# Side-chain replacements in a nanobody against a helix-turn-helix regulator

The target is a helix-turn-helix transcriptional regulator from Pseudomonadota, possibly just one domain of it.

Target sequence: MKAIQLKMARAAVGLGVRELAELAGVTANTITRIENGADAKQSTLDALQAVLERDVIFLSDGETTSGGPGVRLRDKFGQGTE

Starting nanobody binder, numbered sequentially rather than by an antibody scheme: QVQLVESGGGLVQPGGSLRLSCAASGSGFFARIMGWYRQAPGEQRESVASMDSIGNTKYADSVKGRFTISRDNAKNTVALQMNSLKPEDTAVYYCHADILTRRGSGNYWGQGTQVTVSS

This is the structural model for those sequences.
Amino acid sequence: MKAIQLKMARAAVGLGVRELAELAGVTANTITRIENGADAKQSTLDALQAVLERDVIFLSDGETTSGGPGVRLRDKFGQGTE
Amino acid sequence: QVQLVESGGGLVQPGGSLRLSCAASGSGFFARIMGWYRQAPGEQRESVASMDSIGNTKYADSVKGRFTISRDNAKNTVALQMNSLKPEDTAVYYCHADILTRRGSGNYWGQGTQVTVSS
């Protein structure tokens, strides 16, 4: 996950900054700073990705179509509870 | 720990209505999906209705147009409005949630509430 994708993924999952911070074991201020363009440690980005990737697929630059990085929603309802 | 508590079951006549409610309580969790399953005697538990955190829904074909799921993310509650009830809807109804915590994700179930539609 690239830092620019963080806000995209958080919105796609429906997580607030405080909720994501608690789930990832980081501070809410850390998330806010990253979303505003601050540098982030790869370990911090990895922790945030681990929470978010259950519900999203992170797309690289030019993946599937031309353009920058993005996110795609996973099918949440297909998880084997039948 | 996260606990789910259902309410609102009971006995109704065919064509009647009931509203089920469920609340998820605890701390440090995110309910990715909340919904309702049901199980009649001798049958497997089946999905009735589910809603994700951004409002997408899925309904069993047998309840479409009669049941409506709603969710309050701030209170971590889910409700099932059941209209035009039929004897075939008689079952134990279970609240279900797919809950994400810092330790990972898992499926959580309520205790069940009986819905009986008298013939």
């Amino acid at each position: 996950m690239k830092a620019i994708q963080l806000k995209m993924a958080r919105a796609a999952v429906g997580l607030g900054v405080r909720e994501l911070a608690e789930l990832a074991g980081v501070t809410a201020n850390t998330i806010t700073r990253i979303e505003n363009g601050a540098d982030a440690k790869q370990s911090t980005l990895d922790a945030l990705q681990a929470v978010l990737e259950r519900d999203v697929i992170f797309l690289s630059d030019g993946e599937t179509t031309s353009g920058g990085p993005g996110v795609r929603l996973r099918d949440k309802f297909g998880q084997g509870t039948e | 720990q996260v606990q789910l508590v259902e309410s609102g079951g009971g006995l109704v006549q065919p064509g009647g209505s009931l509203r089920l409610s469920c609340a998820a309580s605890g701390s440090g969790f995110f309910a990715r999906i909340m919904g309702w399953y049901r199980q009649a005697p001798g049958e497997q538990r089946e999905s009735v209705a589910s809603m994700d955190s951004i409002g997408n829904t899925k309904y069993a074909d047998s309840v479409k147009g009669r049941f409506t799921i709603s969710r309050d993310n701030a209170k971590n509650t889910v409700a099932l409005q059941m209209n035009s009830l039929k004897p075939e809807d008689t079952a134990v109804y279970y609240c279900h949630a797919d809950i994400l915590t810092r330790r990972g994700s898992g499926n959580y179930w309520g205790q069940g509430t009986q819905v009986t539609v008298s013939s």

Every structure and binding effect described here is a computed prediction, not a measurement.

## Step 1: asparagine 56 to glutamate

The binder's Asn56, in CDR2, rests against Phe77 in a target loop. How does an acid fare there?

Result: The replacement is predicted to be harmful. Glu56 still meets Phe77 but gains no charged partner, so its charge may be a burden beside the ring.

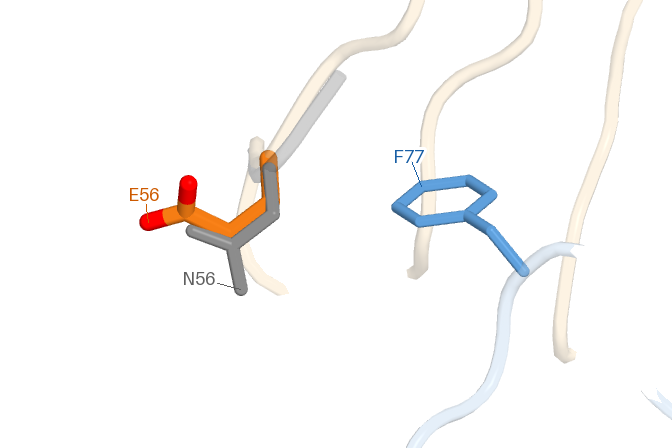
Asparagine 56 to glutamate beside Phe77, with the old side chain gray, the new one orange and the target blue. These views use one predicted model apiece and draw its polar contacts as dashes; some don't hold up in repeat predictions, and the text doesn't count them.

## Step 2: glycine 28 to phenylalanine, arginine 32 to methionine

In CDR1, Gly28 grazes the target's Glu22 and Leu23, while Arg32 forms a salt bridge with its Asp55. What do two hydrophobic replacements do?

Result: They are predicted to be very harmful. No reliable complex emerges, so neither the added bulk nor the missing charge can be singled out.

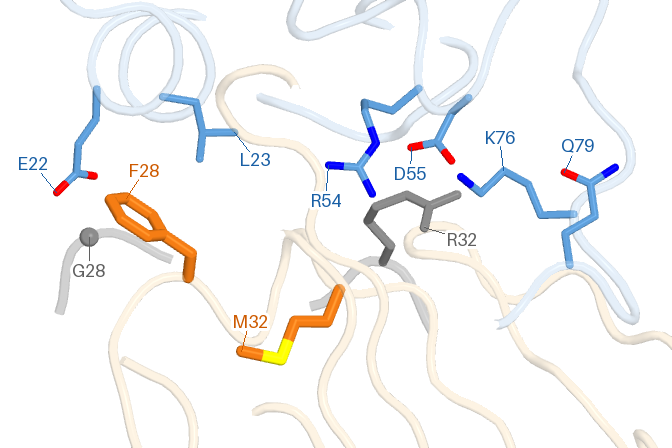
Glycine 28 to phenylalanine and arginine 32 to methionine, with target Glu22, Leu23 and Asp55.

## Step 3: glycine 28 to isoleucine, serine 50 to asparagine

Gly28 skims the target helix carrying Glu22, and CDR2's Ser50 lies against target Phe77. What follows from enlarging both?

Result: The pair is predicted to be severely harmful, leaving the binder's placement uncertain. Both failed designs involving position 28 remove glycine, whose flexibility may matter.

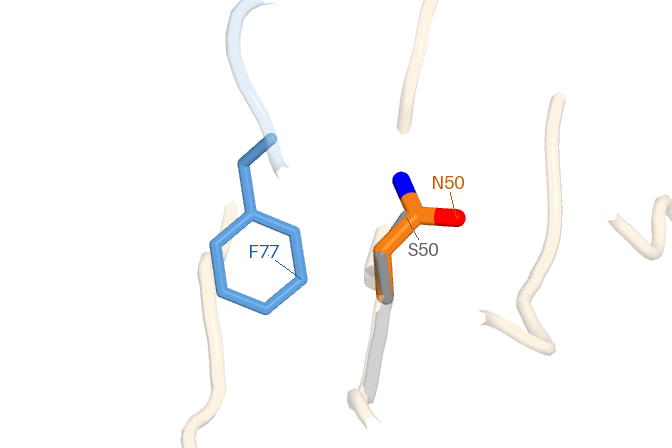
Serine 50 to asparagine beside target Phe77, overlaid on the earlier pose.

## Step 4: arginine 32 to threonine, asparagine 107 to histidine

Arg32 pairs with target Asp55, while CDR3's Asn107 has no lasting target contact. How does changing both affect binding?

Result: This is predicted to be helpful and becomes the running best. Thr32 touches Asp55 and hydrogen-bonds to target Lys76. His107 bonds to the target's Gln79 backbone and lies against Gly80, which the binder's Tyr37 and His96 now also engage. Some contacts with target Val13 and Lys76 disappear. A better hold on the target's tail plausibly outweighs the losses, though neither replacement is tested alone.

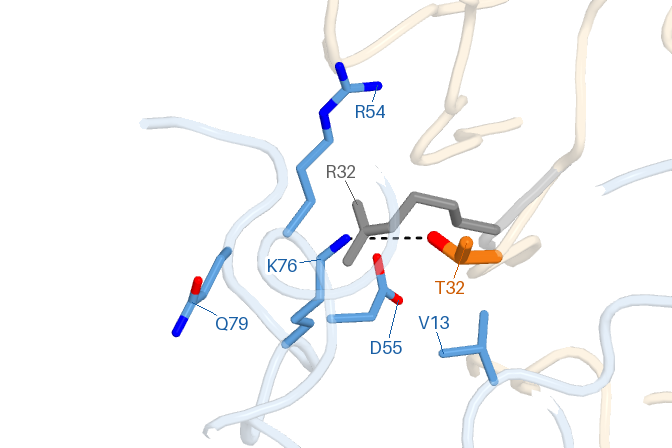
Arginine 32 to threonine, with target Asp55, Lys76 and Gln79.

## Step 5: aspartate 52 to glutamate, aspartate 98 to valine

CDR2's Asp52 touches target Phe77, and CDR3's Asp98 forms a salt bridge with target Lys76. What if one acid lengthens and the other goes?

Result: The predicted effect is very harmful, with no dependable binding arrangement. Valine cannot balance Lys76's charge, a possible cause, although Glu52 may contribute.

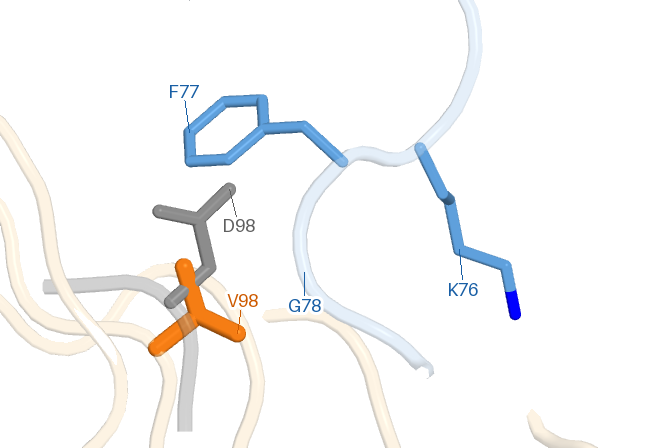
Aspartate 98 to valine, with target Lys76, Phe77 and Gly78.

## Step 6: serine 53 to tryptophan, threonine 57 to glutamine

Within CDR2, Ser53 hydrogen-bonds to the target's Val13 backbone and Thr57 brushes its Phe77. How do larger residues fare?

Result: They are predicted to be harmful. Trp53 bonds to target Gly14 instead, and Gln57 has no steady partner. Despite new contacts elsewhere, Thr32 loses target Asp55 and Lys76, suggesting that the bulk shifts the binder.

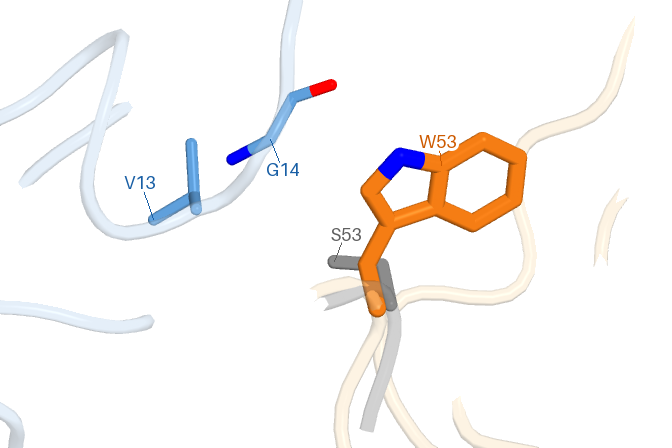
Serine 53 to tryptophan, with target Val13 and Gly14.

## Step 7: serine 50 to asparagine, leucine 100 to phenylalanine

Ser50 meets target Phe77, while CDR3's Leu100 nestles against the target's helical Leu23 and Arg54. What does extra volume do here?

Result: It is predicted to be strongly harmful, and the complex cannot be placed with confidence. A rigid ring may fit poorly between the helices, but Asn50 could share the blame.

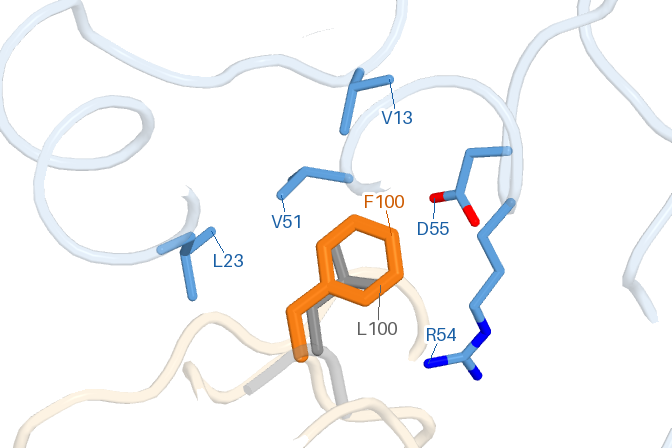
Leucine 100 to phenylalanine, with target Leu23, Val51 and Arg54.

## Step 8: histidine 107 to arginine

His107 holds the target's Gln79 backbone and Gly80. How does a longer, positive side chain compare?

Result: Arginine is predicted to be very harmful, despite bonding to both backbones. Target Lys76 loses its bonds to Thr32 and Asp98 and pairs with Asp52, while His96 leaves Gly80. Disturbing this network may cost more than the extra bond returns.

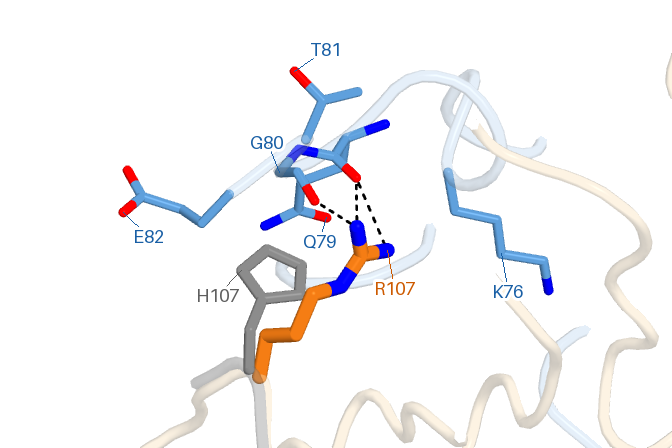
Histidine 107 to arginine, with target Lys76, Gln79 and Gly80.

## Step 9: leucine 100 to aspartate, arginine 102 to tyrosine

Leu100 contacts target Leu23 and Arg54, and nearby Arg102 skirts those residues, Glu22 and Gly25. What happens when CDR3 becomes more negative?

Result: The change is predicted to be severely harmful, yielding no trustworthy complex. Aspartate might pair with Arg54 in principle, but probably suits the hydrophobic Leu23 poorly; Tyr102's share is unknown.

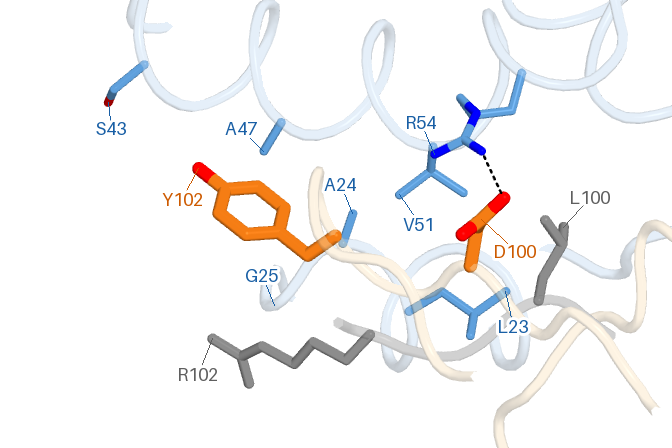
Leucine 100 to aspartate and arginine 102 to tyrosine, with target Leu23, Gly25 and Arg54.

## Step 10: phenylalanine 30 to lysine, serine 50 to asparagine

CDR1's Phe30 covers target Leu15 and Glu19, and Ser50 adjoins target Phe77. How does trading a ring for a charge work alongside Asn50?

Result: The combination is predicted to be harmful. Lys30 keeps Leu15, forms a salt bridge with Glu19 and bonds to the target's Gly14 backbone, while Thr32 loses its bond to Lys76. Exposed polar bonds may not repay the lost ring. Asn50 still touches Phe77, so it does not inevitably prevent docking.

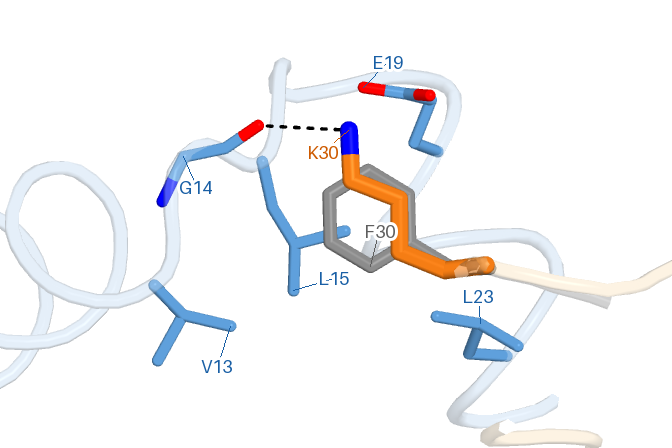
Phenylalanine 30 to lysine, with target Gly14, Leu15 and Glu19.

## Step 11: arginine 102 to asparagine, glycine 104 to isoleucine

Arg102 only skims the target, while Gly104's backbone hydrogen-bonds to target Arg54. What does altering this stretch of CDR3 do?

Result: It is predicted to be very harmful, with docking left unresolved. Branched isoleucine may prevent a backbone shape that glycine allows, though losing Arg102 could also matter.

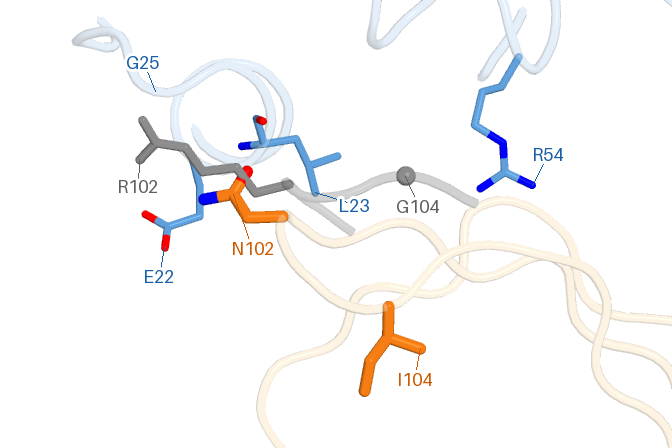
Arginine 102 to asparagine and glycine 104 to isoleucine, with target Glu22, Leu23 and Arg54.

## Step 12: leucine 100 to methionine

Leu100 sits against target Leu23 and Arg54. How does an unbranched hydrophobic chain compare?

Result: Methionine is predicted to be helpful and joins the running best. It keeps both contacts and reaches target Asp55, probably because its flexible chain follows the surface more closely. Thr32's hydrogen bond to Lys76 disappears, so that bond seems dispensable.

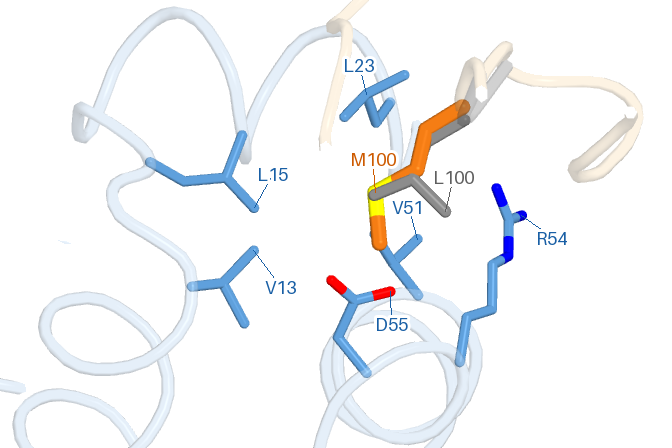
Leucine 100 to methionine, with target Leu23, Arg54 and Asp55.

## Step 13: isoleucine 33 to methionine, histidine 107 to serine

CDR1's Ile33 leans on target Phe77, and His107 grips target Gln79 and Gly80. What comes of changing both?

Result: These replacements are predicted to be harmful. Met33 merely grazes target Lys76, and Ser107 only skims Gly80 and Thr81. Asp52 and Asn56 also leave Phe77. New contacts from Ser47 and Lys58 apparently cannot make up for this looser hold.

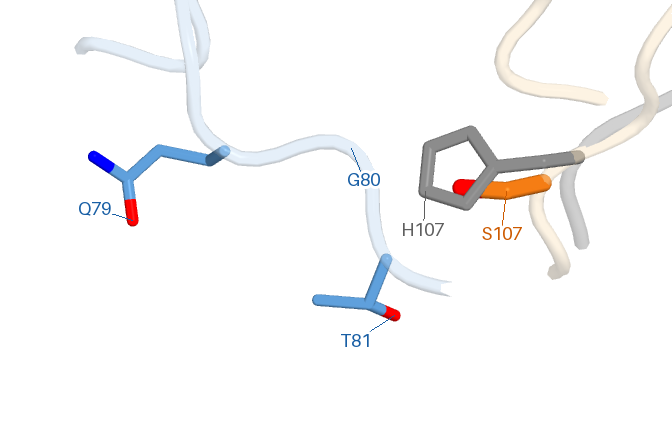
Histidine 107 to serine, with target Gln79, Gly80 and Thr81.

## Step 14: lysine 58 to arginine

CDR2's Lys58 lies along target Phe77. Does the kind of positive side chain matter?

Result: The replacement is predicted to be harmless, giving no clear gain, and the running best stays unchanged. Arg58 keeps Phe77 and adds a salt bridge to target Asp75, which may be worth little in competition with water.

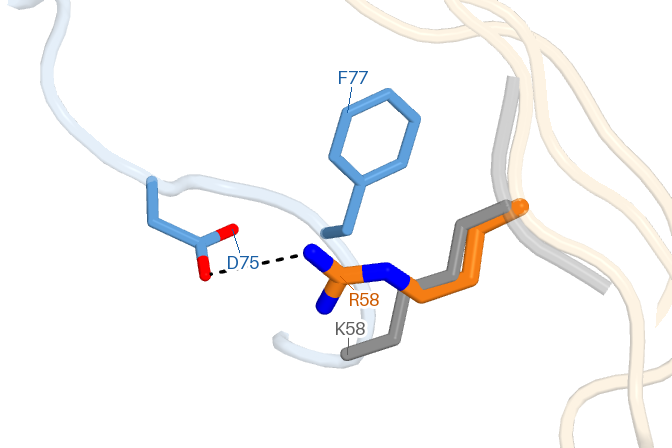
Lysine 58 to arginine, with target Asp75 and Phe77.

## Step 15: isoleucine 54 to leucine, serine 105 to alanine

CDR2's Ile54 touches target Ala12, and CDR3's Ser105 brushes target Arg54. What do two conservative replacements do?

Result: Together they are predicted to be very harmful. Leu54 moves to target Gly14 and Ala105 contacts Arg54, while Gly104's bond to Arg54 and Asn56's contact with Phe77 vanish. The lost backbone bond may matter, but the contacts hardly explain so large an effect.

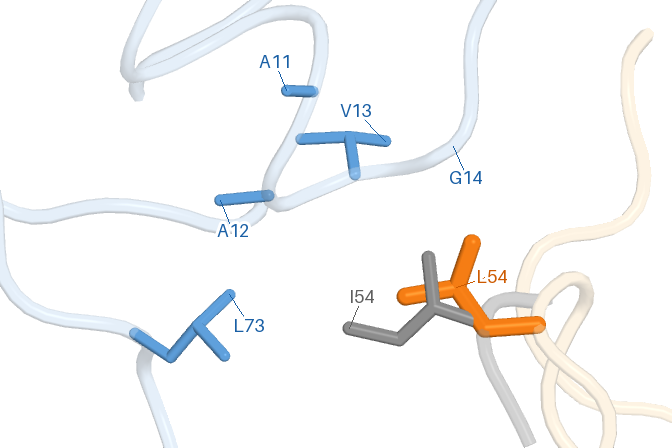
Isoleucine 54 to leucine, with target Ala12, Val13 and Gly14.

## Step 16: serine 50 to glycine, methionine 100 to lysine

Ser50 touches target Phe77, and Met100 spans target Leu23, Arg54 and Asp55. What if one shrinks and the other gains a charge?

Result: The outcome is predicted to be severely harmful, with no credible docked structure. Lysine could be unwelcome beside Leu23 and positive Arg54, and glycine may leave a gap at Phe77.

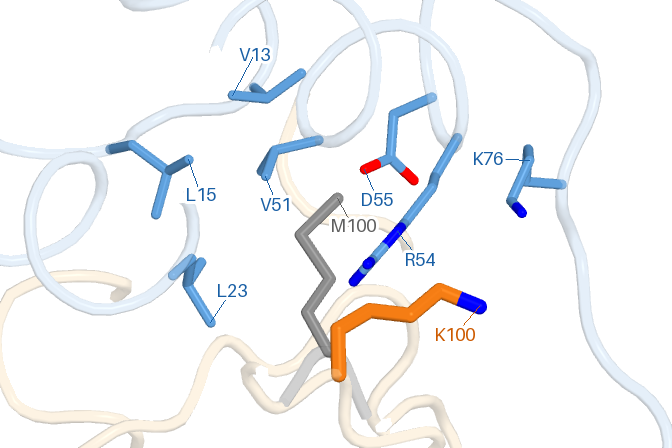
Methionine 100 to lysine, with target Leu23, Arg54 and Asp55.

## Step 17: isoleucine 33 to leucine, lysine 58 to arginine

Ile33 and Lys58 both contact target Phe77. How does moving a branch point combine with the arginine from step 14?

Result: The pair is predicted to be helpful, and both enter the running best. Leu33 contacts target Lys76 as well as Phe77, and Arg58 bridges to Asp75, though Asn56 leaves Phe77. Since Arg58 alone changes little, leucine's fit probably supplies the gain, by itself or with arginine.

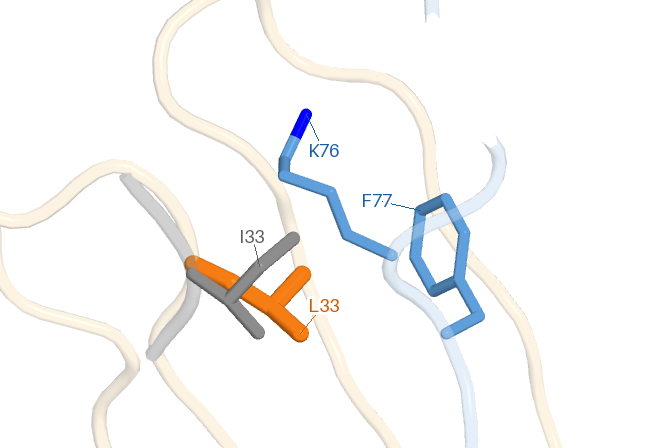
Isoleucine 33 to leucine, with target Lys76 and Phe77.

## Step 18: methionine 100 to glutamate, serine 105 to threonine

Met100 lies across target Leu23, Arg54 and Asp55, while Ser105 grazes Arg54. What do an acid and an extra methyl group bring?

Result: They are predicted to be very harmful, and the binding mode becomes uncertain. Glutamate may be repelled by Asp55 and poorly matched to Leu23, although Thr105's role is not separated.

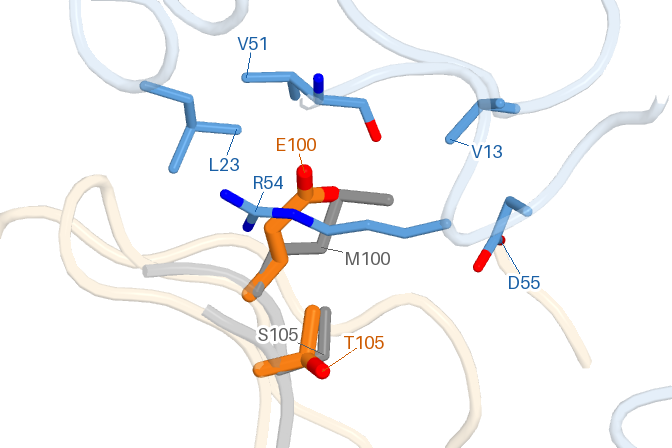
Methionine 100 to glutamate and serine 105 to threonine, overlaid on the earlier pose, with target Leu23, Arg54 and Asp55.

## Step 19: glycine 28 to proline

Gly28 lightly contacts target Glu22 and Leu23. What does stiffening CDR1 do?

Result: Proline is predicted to be strongly harmful. It still grazes Glu22, but the binder's Tyr37 loses target Thr81 and Ile54 loses target Ala12. As with phenylalanine and isoleucine here, the loop may need a shape that glycine permits.

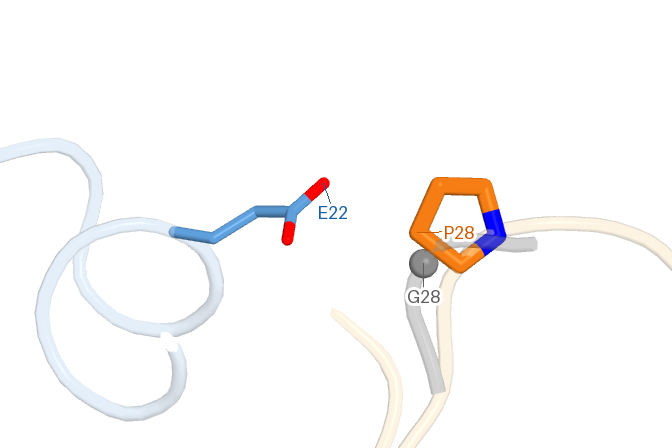
Glycine 28 to proline, beside target Glu22.

## The final design and what the target wants

The overall best comes from step 17 and carries Thr32, Leu33, Arg58, Met100 and His107. It is predicted to bind far better than the start, with moderate confidence in the modelled interface.

Final sequence: QVQLVESGGGLVQPGGSLRLSCAASGSGFFATLMGWYRQAPGEQRESVASMDSIGNTRYADSVKGRFTISRDNAKNTVALQMNSLKPEDTAVYYCHADIMTRRGSGHYWGQGTQVTVSS

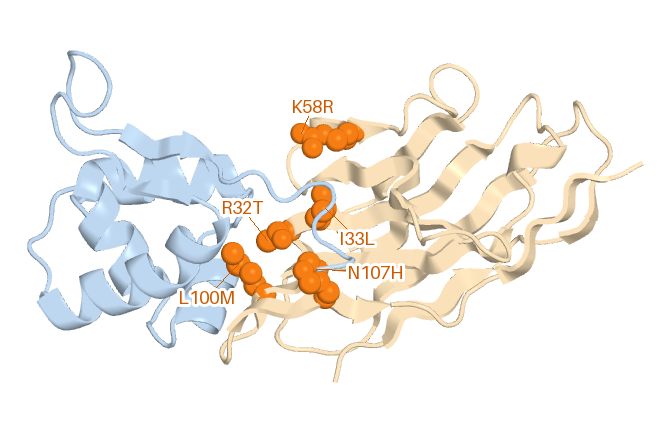
The final complex, with the target pale blue, the binder pale orange and the replaced side chains as orange spheres.

On the target's helical side, the predictions favor a flexible, uncharged methionine at binder position 100 against Leu23, Arg54 and Asp55. They also favor keeping Phe30 over target Leu15 and Glu19, Ile54 at Ala12, and Ser53 bonded to the Val13 backbone. The backbones of Thr101 and Gly104 hold target Arg54.

At target Lys76 and Phe77, the predictions favor compact Thr32 and hydrophobic Leu33, with Ser50, Asp52 and Asp98 retained and a positive residue at 58. The target's Gln79 to Thr81 stretch is best served by His107, supported by His96 and the framework's Tyr37, Arg45 and Trp109.

The predictions argue against replacing Gly28 or putting glutamate at 56 or arginine at 107. Less certainly, because those replacements come in pairs, they disfavor a charge or phenylalanine at 100 and bulk at 53 or 104. Overall they favor a close fit that preserves neighboring contacts over simply adding salt bridges or hydrogen bonds.